# Fitting a helical minibinder to the loops of an adenine methyltransferase

The site on this adenine methyltransferase posed a mixed chemical problem. Built largely from loops, it offered exposed backbone groups needing hydrogen-bond partners, interspersed with hydrophobic side chains and charges of both signs. All structures and outcomes here were computational predictions, not laboratory measurements.

Target sequence: MPFPKKKYQIIYADPAWTFRTYSSKGQKRSAIRHYNTLSINDICNLPISDISDDNCTLFLWAIDTMLPEAFRVIEEWGFTYKTVGFTWVKQNINSDGYFTGMGYWTRCNPEQCLLATKGKPKRISKSVKQLVISKRQEHSKKPDIIRDNIVELCGDKTRIELFARQRVDGWDSWGDEI

Starting binder, 68 residues in three helices: QLSEEQLEFNKQLEEDMDFLKKQYRQSKKEGLKETAEEFFVNEVREQGQEIGESVLKFLEKFKKEVGE

Predicted complex (target, then binder):
Amino acid sequence: MPFPKKKYQIIYADPAWTFRTYSSKGQKRSAIRHYNTLSINDICNLPISDISDDNCTLFLWAIDTMLPEAFRVIEEWGFTYKTVGFTWVKQNINSDGYFTGMGYWTRCNPEQCLLATKGKPKRISKSVKQLVISKRQEHSKKPDIIRDNIVELCGDKTRIELFARQRVDGWDSWGDEI
Amino acid sequence: QLSEEQLEFNKQLEEDMDFLKKQYRQSKKEGLKETAEEFFVNEVREQGQEIGESVLKFLEKFKKEVGE
């Protein structure tokens, strides 16, 4: 899918960091054979400079175990990492308390959306909070409120969601799942 | 050949099979609409691990043990 011929002041991305189609030595394929991923090099090589404004804010979802790779992606895309923009704490779907994931070493819960900048984009609202607490959803879906929080923080700017799973009013969308 | 990181992760997967079954069953009781395969793959993916042949063996075991 080609990138739009347009510059964006806000880029929001949730890459599929690690899935690969696999088949063993002549064994019948399982239902998993349809999983496909981009390598870290493929993600780094996306032509983000073709769609980023000279003053641009990047919001990038990351996996805790792949934070080094996420920082490399930010740099390769031409951005400077600033902070964790949002920390999403997952509540249970239908019971009190917080979800406990398998994790690695520790049992996991929160997900981090990294904030990076190119040029000199300006913060509009001083009141947007990092902490987002909401119920987990199917298929690792991120909270929809994040888009509204981004717009409040950065203002009503040209904006695109990369690796989008749905079209949302006010956002251009790019991804194989739409 | 599996890397040291993959071997370490596979050991954790083996040790965590009962945990994963419990979490899946609880999540289904709470209305999660993912299949057993989707649930398992998402847990592995969230740890940055490739879905290779060794992980697929654990997935097939997981599906069998939860009745899917």

Each variant was compared with the template, the best design up to that point.

## Q12A+E53S

The predicted effect of Q12A+E53S was a decrease in binding. In the binder's first helix, Gln12 had hydrogen-bonded to the backbone of target Gly103 and Trp105; alanine kept only the packing against Tyr104. Ser53, in the third helix, lost a marginal contact. Neither edit was isolated.

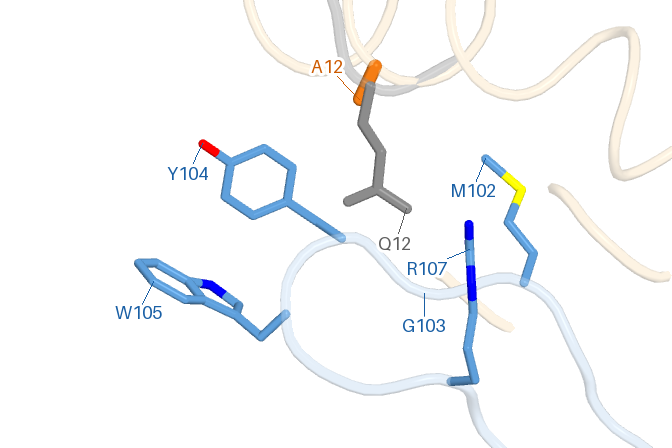
Q12A beside target Gly103, Tyr104 and Trp105, with the old side chain gray, the new one orange and target residues blue. Throughout, dashed lines are the polar contacts of just the one model drawn; the text follows the consensus of the predictions, so the two can differ.

## Q12N+L56I

With Q12N+L56I, predicted binding held steady, and the template stayed. The shorter Asn12 also lost the backbone bonds, while Ile56 preserved packing on target Ile32. Those bonds were evidently dispensable here, perhaps because binder Gln47 picked up one to target Gly103.

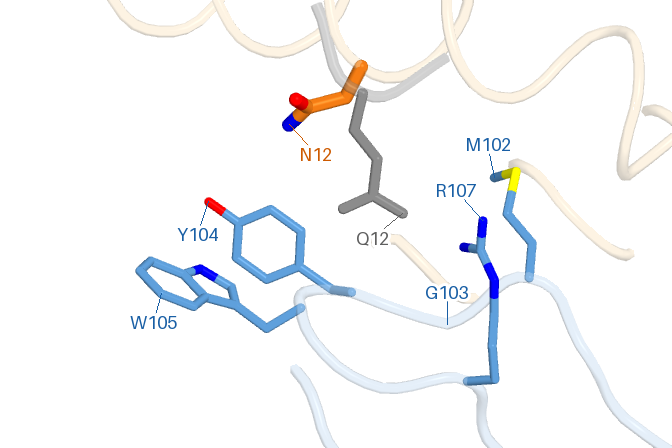
Q12N beside target Gly103, Tyr104 and Trp105.

## E37K+V41I

With E37K+V41I, the modelled complex seemed more loosely bound. In the binder's second helix, Val41 had packed against target Ile32 and Tyr35, and Glu37 had grazed Tyr35. Neither replacement held a steady contact, which may explain the decline.

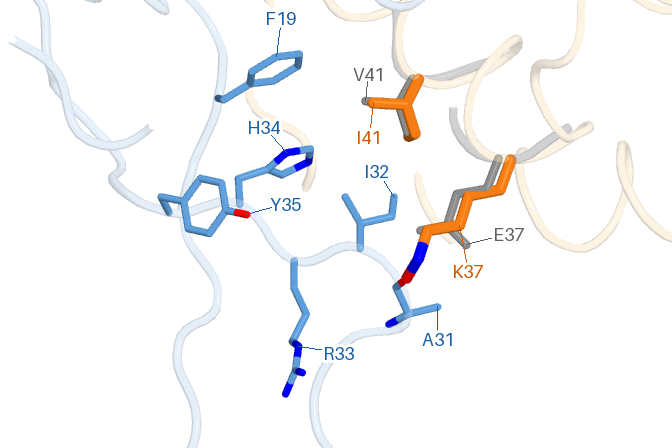
V41I and E37K near target Ile32 and Tyr35.

## F19Q+E38Q+E46H

Given F19Q+E38Q+E46H, binding was expected to diminish, and no reliable docking emerged. Binder Phe19 had lain against target Thr100, Gly101, Met102 and Arg107, Glu38 had been peripheral, and Glu46 had hydrogen-bonded to target Ser140. Losing the aromatic ring was one plausible cause.

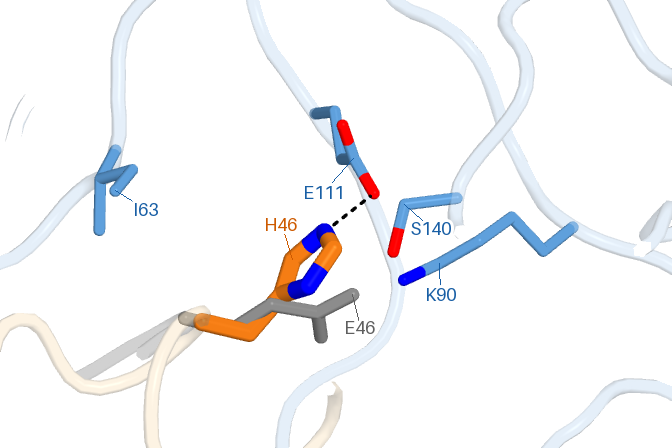
E46H near target Glu111 and Ser140.

## F19Q+E30T+V41L

When F19Q+E30T+V41L entered the template, predicted binding weakened, again without a dependable placement. Besides changing binder Phe19 and Val41, this removed Glu30, which had hydrogen-bonded to the target's Ile93–Ser95 loop. The recurrence cast suspicion on F19Q without isolating it.

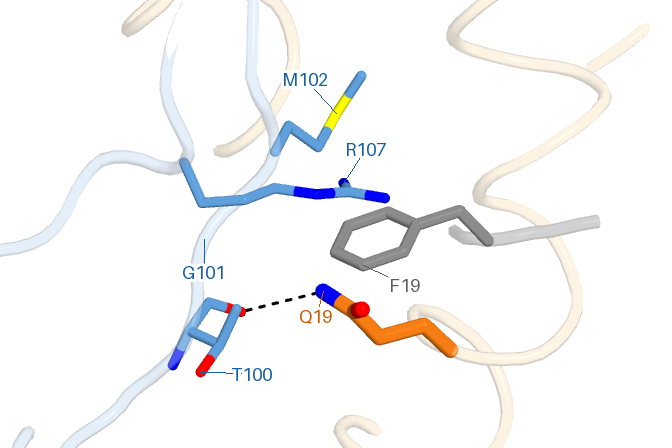
F19Q against target Thr100, Gly101, Met102 and Arg107.

## F19W+E53W

For F19W+E53W, the computed change in binding was a decrease. Binder Trp19 retained the phenylalanine's partners and Trp53 stayed peripheral, but Glu30 lost its hold on target Ile93 and Asn94. The added bulk may have shifted the first helix.

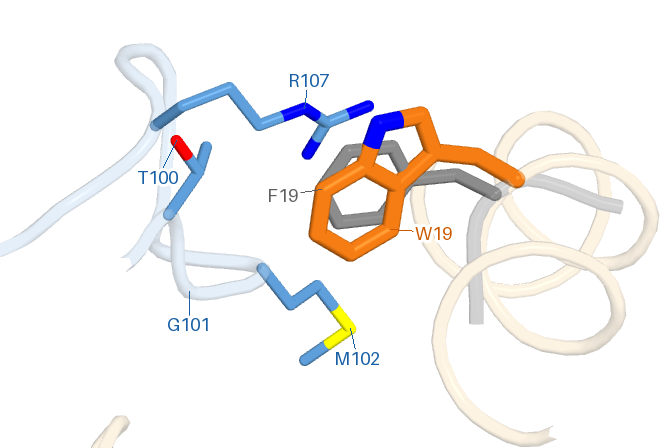
F19W against target Thr100, Gly101, Met102 and Arg107.

## E37Q+E38K+L59M

With E37Q+E38K+L59M, predicted binding weakened sharply, and the binder could not be placed with confidence. Its Glu37 and Glu38 had only brushed target Tyr35, Glu38 also His139, and Leu59 had lacked a steady partner. Such sparse contacts did not explain the loss.

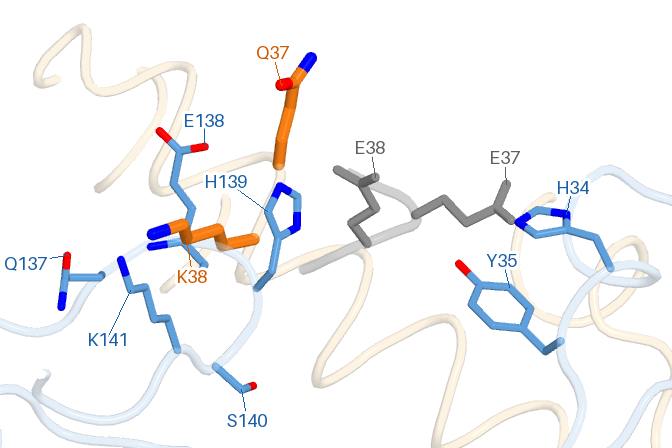
E37Q and E38K near target Tyr35 and His139, with the variant laid onto the earlier design's pose.

## E8G+E34D+R45L

With E8G+E34D+R45L, the modelled complex seemed more tightly bound, and this became the template. Binder Gly8 gave up a hydrogen bond and packing with target Tyr104. In the binder's loop, Asp34 kept its contacts with target Glu138 and His139, despite nearing the former's negative charge. Leu45, in the second helix, packed on target Thr18 as well as the arginine's partner, target Phe19. A compact hydrophobe may have suited that patch, though the credit could not be divided.

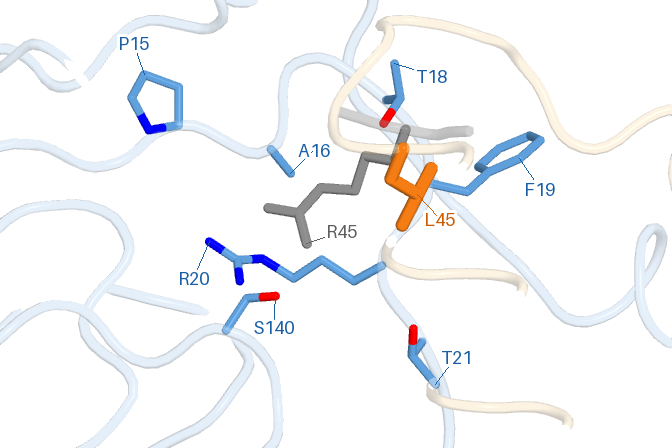
R45L beside target Thr18 and Phe19.

## D16Y+E30M+G48W

Given D16Y+E30M+G48W, binding was expected to fall steeply, and no trustworthy arrangement was found. The edits removed binder Asp16's salt bridge to target Arg107 and Glu30's hydrogen-bonding carboxylate, and put a large ring at loop residue Gly48, near target Thr65. Lost polar pairing or crowding could each have been responsible.

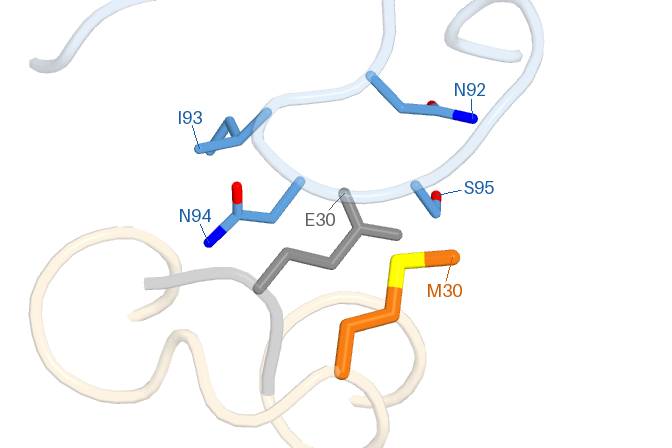
E30M beside target Asn92 through Ser95, with the variant laid onto the earlier design's pose.

## K33R+E37L+K63M

When K33R+E37L+K63M was introduced, predicted binding was essentially unchanged, and the edits were not kept. Binder Arg33 packed on target Glu138 as lysine had, Leu37 lost a faint contact with target Ala31, and position 63 still had no steady partner.

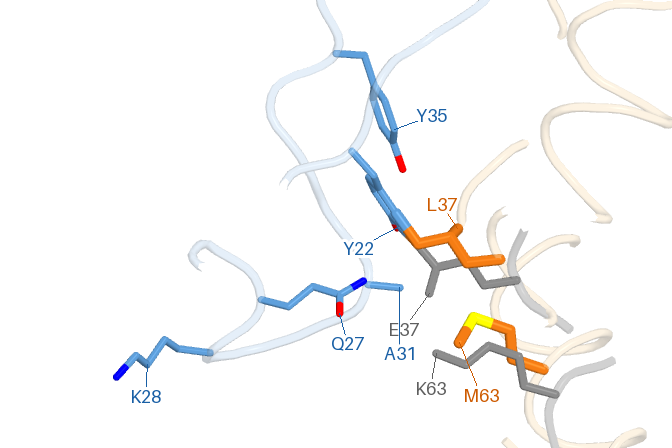
E37L and K63M with target Tyr22, Ala31 and Tyr35.

## E5S+L32H+E37S

The predicted change for E5S+L32H+E37S was a drop in binding. Binder His32 kept the leucine's packing on target Ile93 and Glu138 and added hydrogen bonds to Arg136 and the Gln137 backbone. Both serines replaced glutamates that had made little contact. The contacts left the drop unexplained, though new hydrogen bonds need not repay the cost of desolvating a polar group.

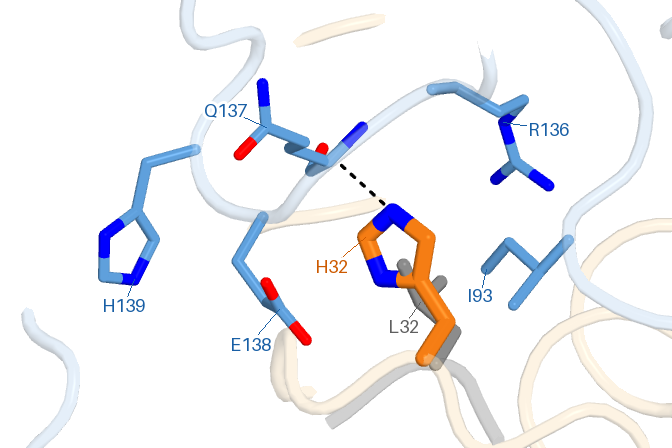
L32H among target Ile93, Arg136, Gln137 and Glu138.

## K33E+V41E

With K33E+V41E, predicted binding weakened. Binder Glu41, replacing a now lightly engaged valine, formed a salt bridge with target Arg20. However, position 33 largely lost its packing on target Glu138, plausibly through charge repulsion, and binder Leu45 left target Phe19.

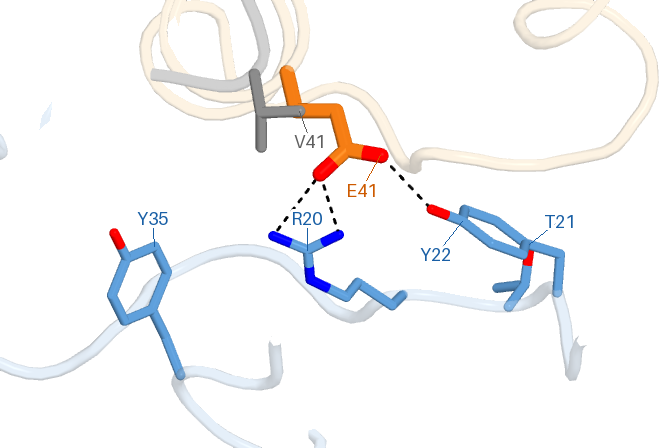
V41E near target Arg20 and Tyr35.

## E5Q+S54D

With E5Q+S54D, the computed complex seemed more tightly bound, and both edits were carried forward. Near the binder's N-terminus, Gln5 packed on target Tyr104, which glutamate had only skimmed. Position 54 made no steady contact before or after, so a neutral amide beside the ring was the likelier contributor.

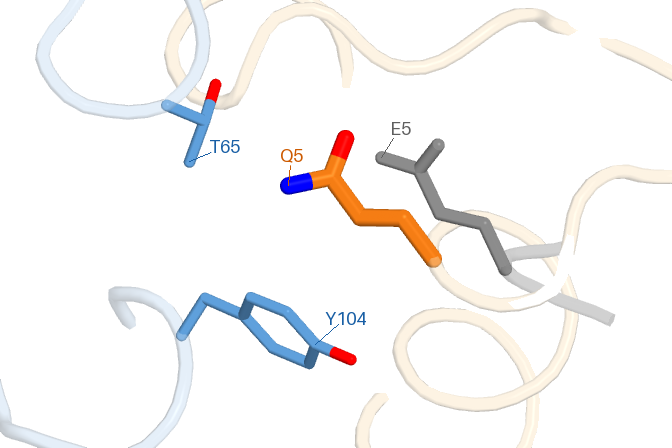
E5Q beside target Thr65 and Tyr104.

## F58K+K63V

Given F58K+K63V, binding was expected to improve, making this the new template. Both positions lay in the binder's third helix and had lacked steady target contacts. Lys58 still had none, but Val63 packed on target Ile32, a natural hydrophobic match. Elsewhere, binder Phe9, Asp34 and Glu37 gained contacts, while Glu46 left target Ser140 and the like-charged Glu111. The benefit may therefore have involved a broader resettling.

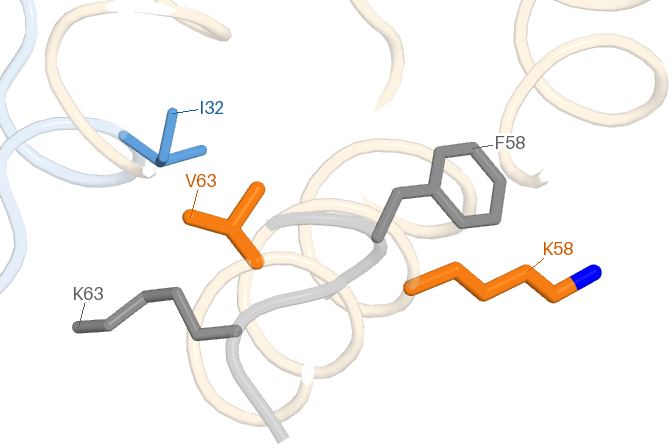
K63V and F58K with target Ile32.

## Q5F+L59I

When Q5F+L59I was introduced, predicted binding weakened. Binder Phe5 packed on target Thr65 and Tyr104 but lost the backbone hydrogen bond to Tyr104 that Gln5 had made. Ile59 scarcely reached target Ile32, against which leucine had by now settled, and binder Phe39 left target Phe99. Either edit could have disturbed the fit.

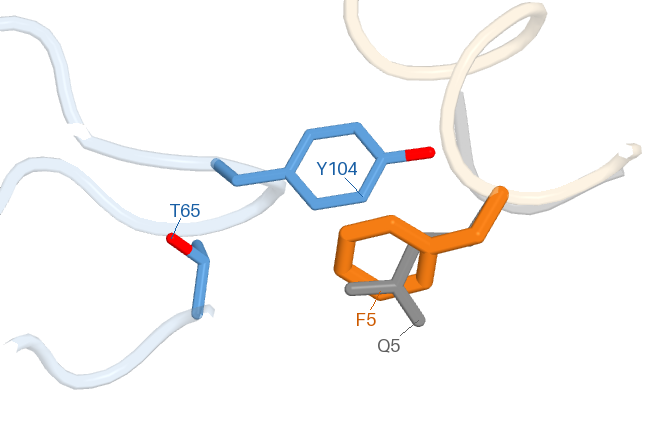
Q5F beside target Thr65 and Tyr104.

## V41I+N42K

For V41I+N42K, the predicted change in binding was negligible, and the template stood. Binder Ile41 kept target Ala31 and exchanged Tyr35 for Ile32, so isoleucine could fit in this context. Lys42, replacing a marginal asparagine, packed on target Ser140 and formed a salt bridge with Glu111, perhaps offset by nearby Lys142.

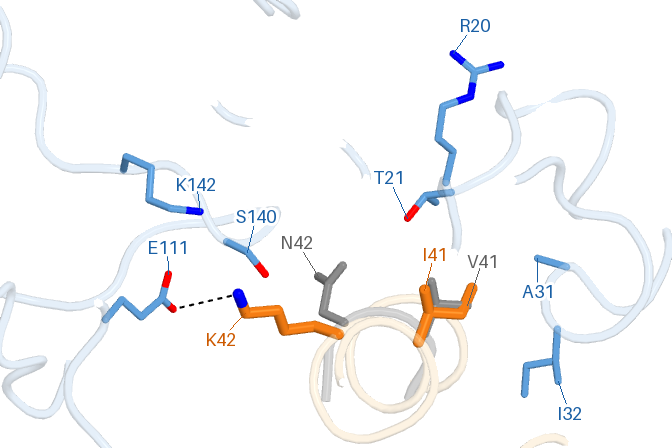
V41I and N42K near target Ala31, Ile32, Glu111 and Lys142.

## The final design

The best design carried E5Q+E8G+E34D+R45L+S54D+F58K+K63V. It was predicted to bind far better than the start, with a confidently modelled interface.

Final sequence: QLSEQQLGFNKQLEEDMDFLKKQYRQSKKEGLKDTAEEFFVNEVLEQGQEIGEDVLKKLEKFVKEVGE

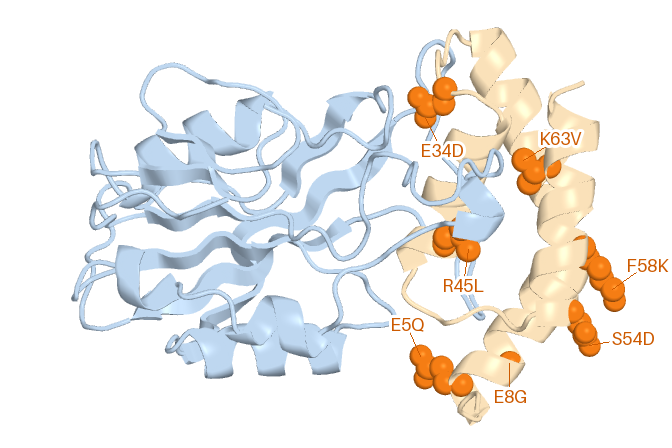
The final complex, with the target pale blue, the binder pale orange and side chains that differ from the start as orange spheres.

## What this target wants from a binder

Along the target's Thr100–Arg107 loop, the predictions favored phenylalanine at binder position 19, hydrophobic Phe9 and Leu20 against Met102, and a neutral glutamine at 5 beside Tyr104. Binder Asp16 supplied a carboxylate for target Arg107, and Glu30 supplied one for the Ile93–Ser95 loop. Across the binder's own loop, Lys33 or arginine suited target Glu138, while Asp34 engaged His139.

Around target Ile32, the favored design placed aliphatic side chains at binder positions 45, 56, 59 and 63, with Val41 nearby on Ala31 and Tyr35. Acidic groups bordered this patch: binder Glu53 and Glu60 paired with target Arg33, and Glu46 with Arg20.

The predictions disfavored variants that replaced binder Phe19, stripped the carboxylates from 16 or 30, reversed the charge at 33 or 38, or put bulk at Gly48, although each such edit came with others. An added hydrogen bond or salt bridge did not guarantee better predicted binding; the favored variants all added packing while keeping the main anchors in place.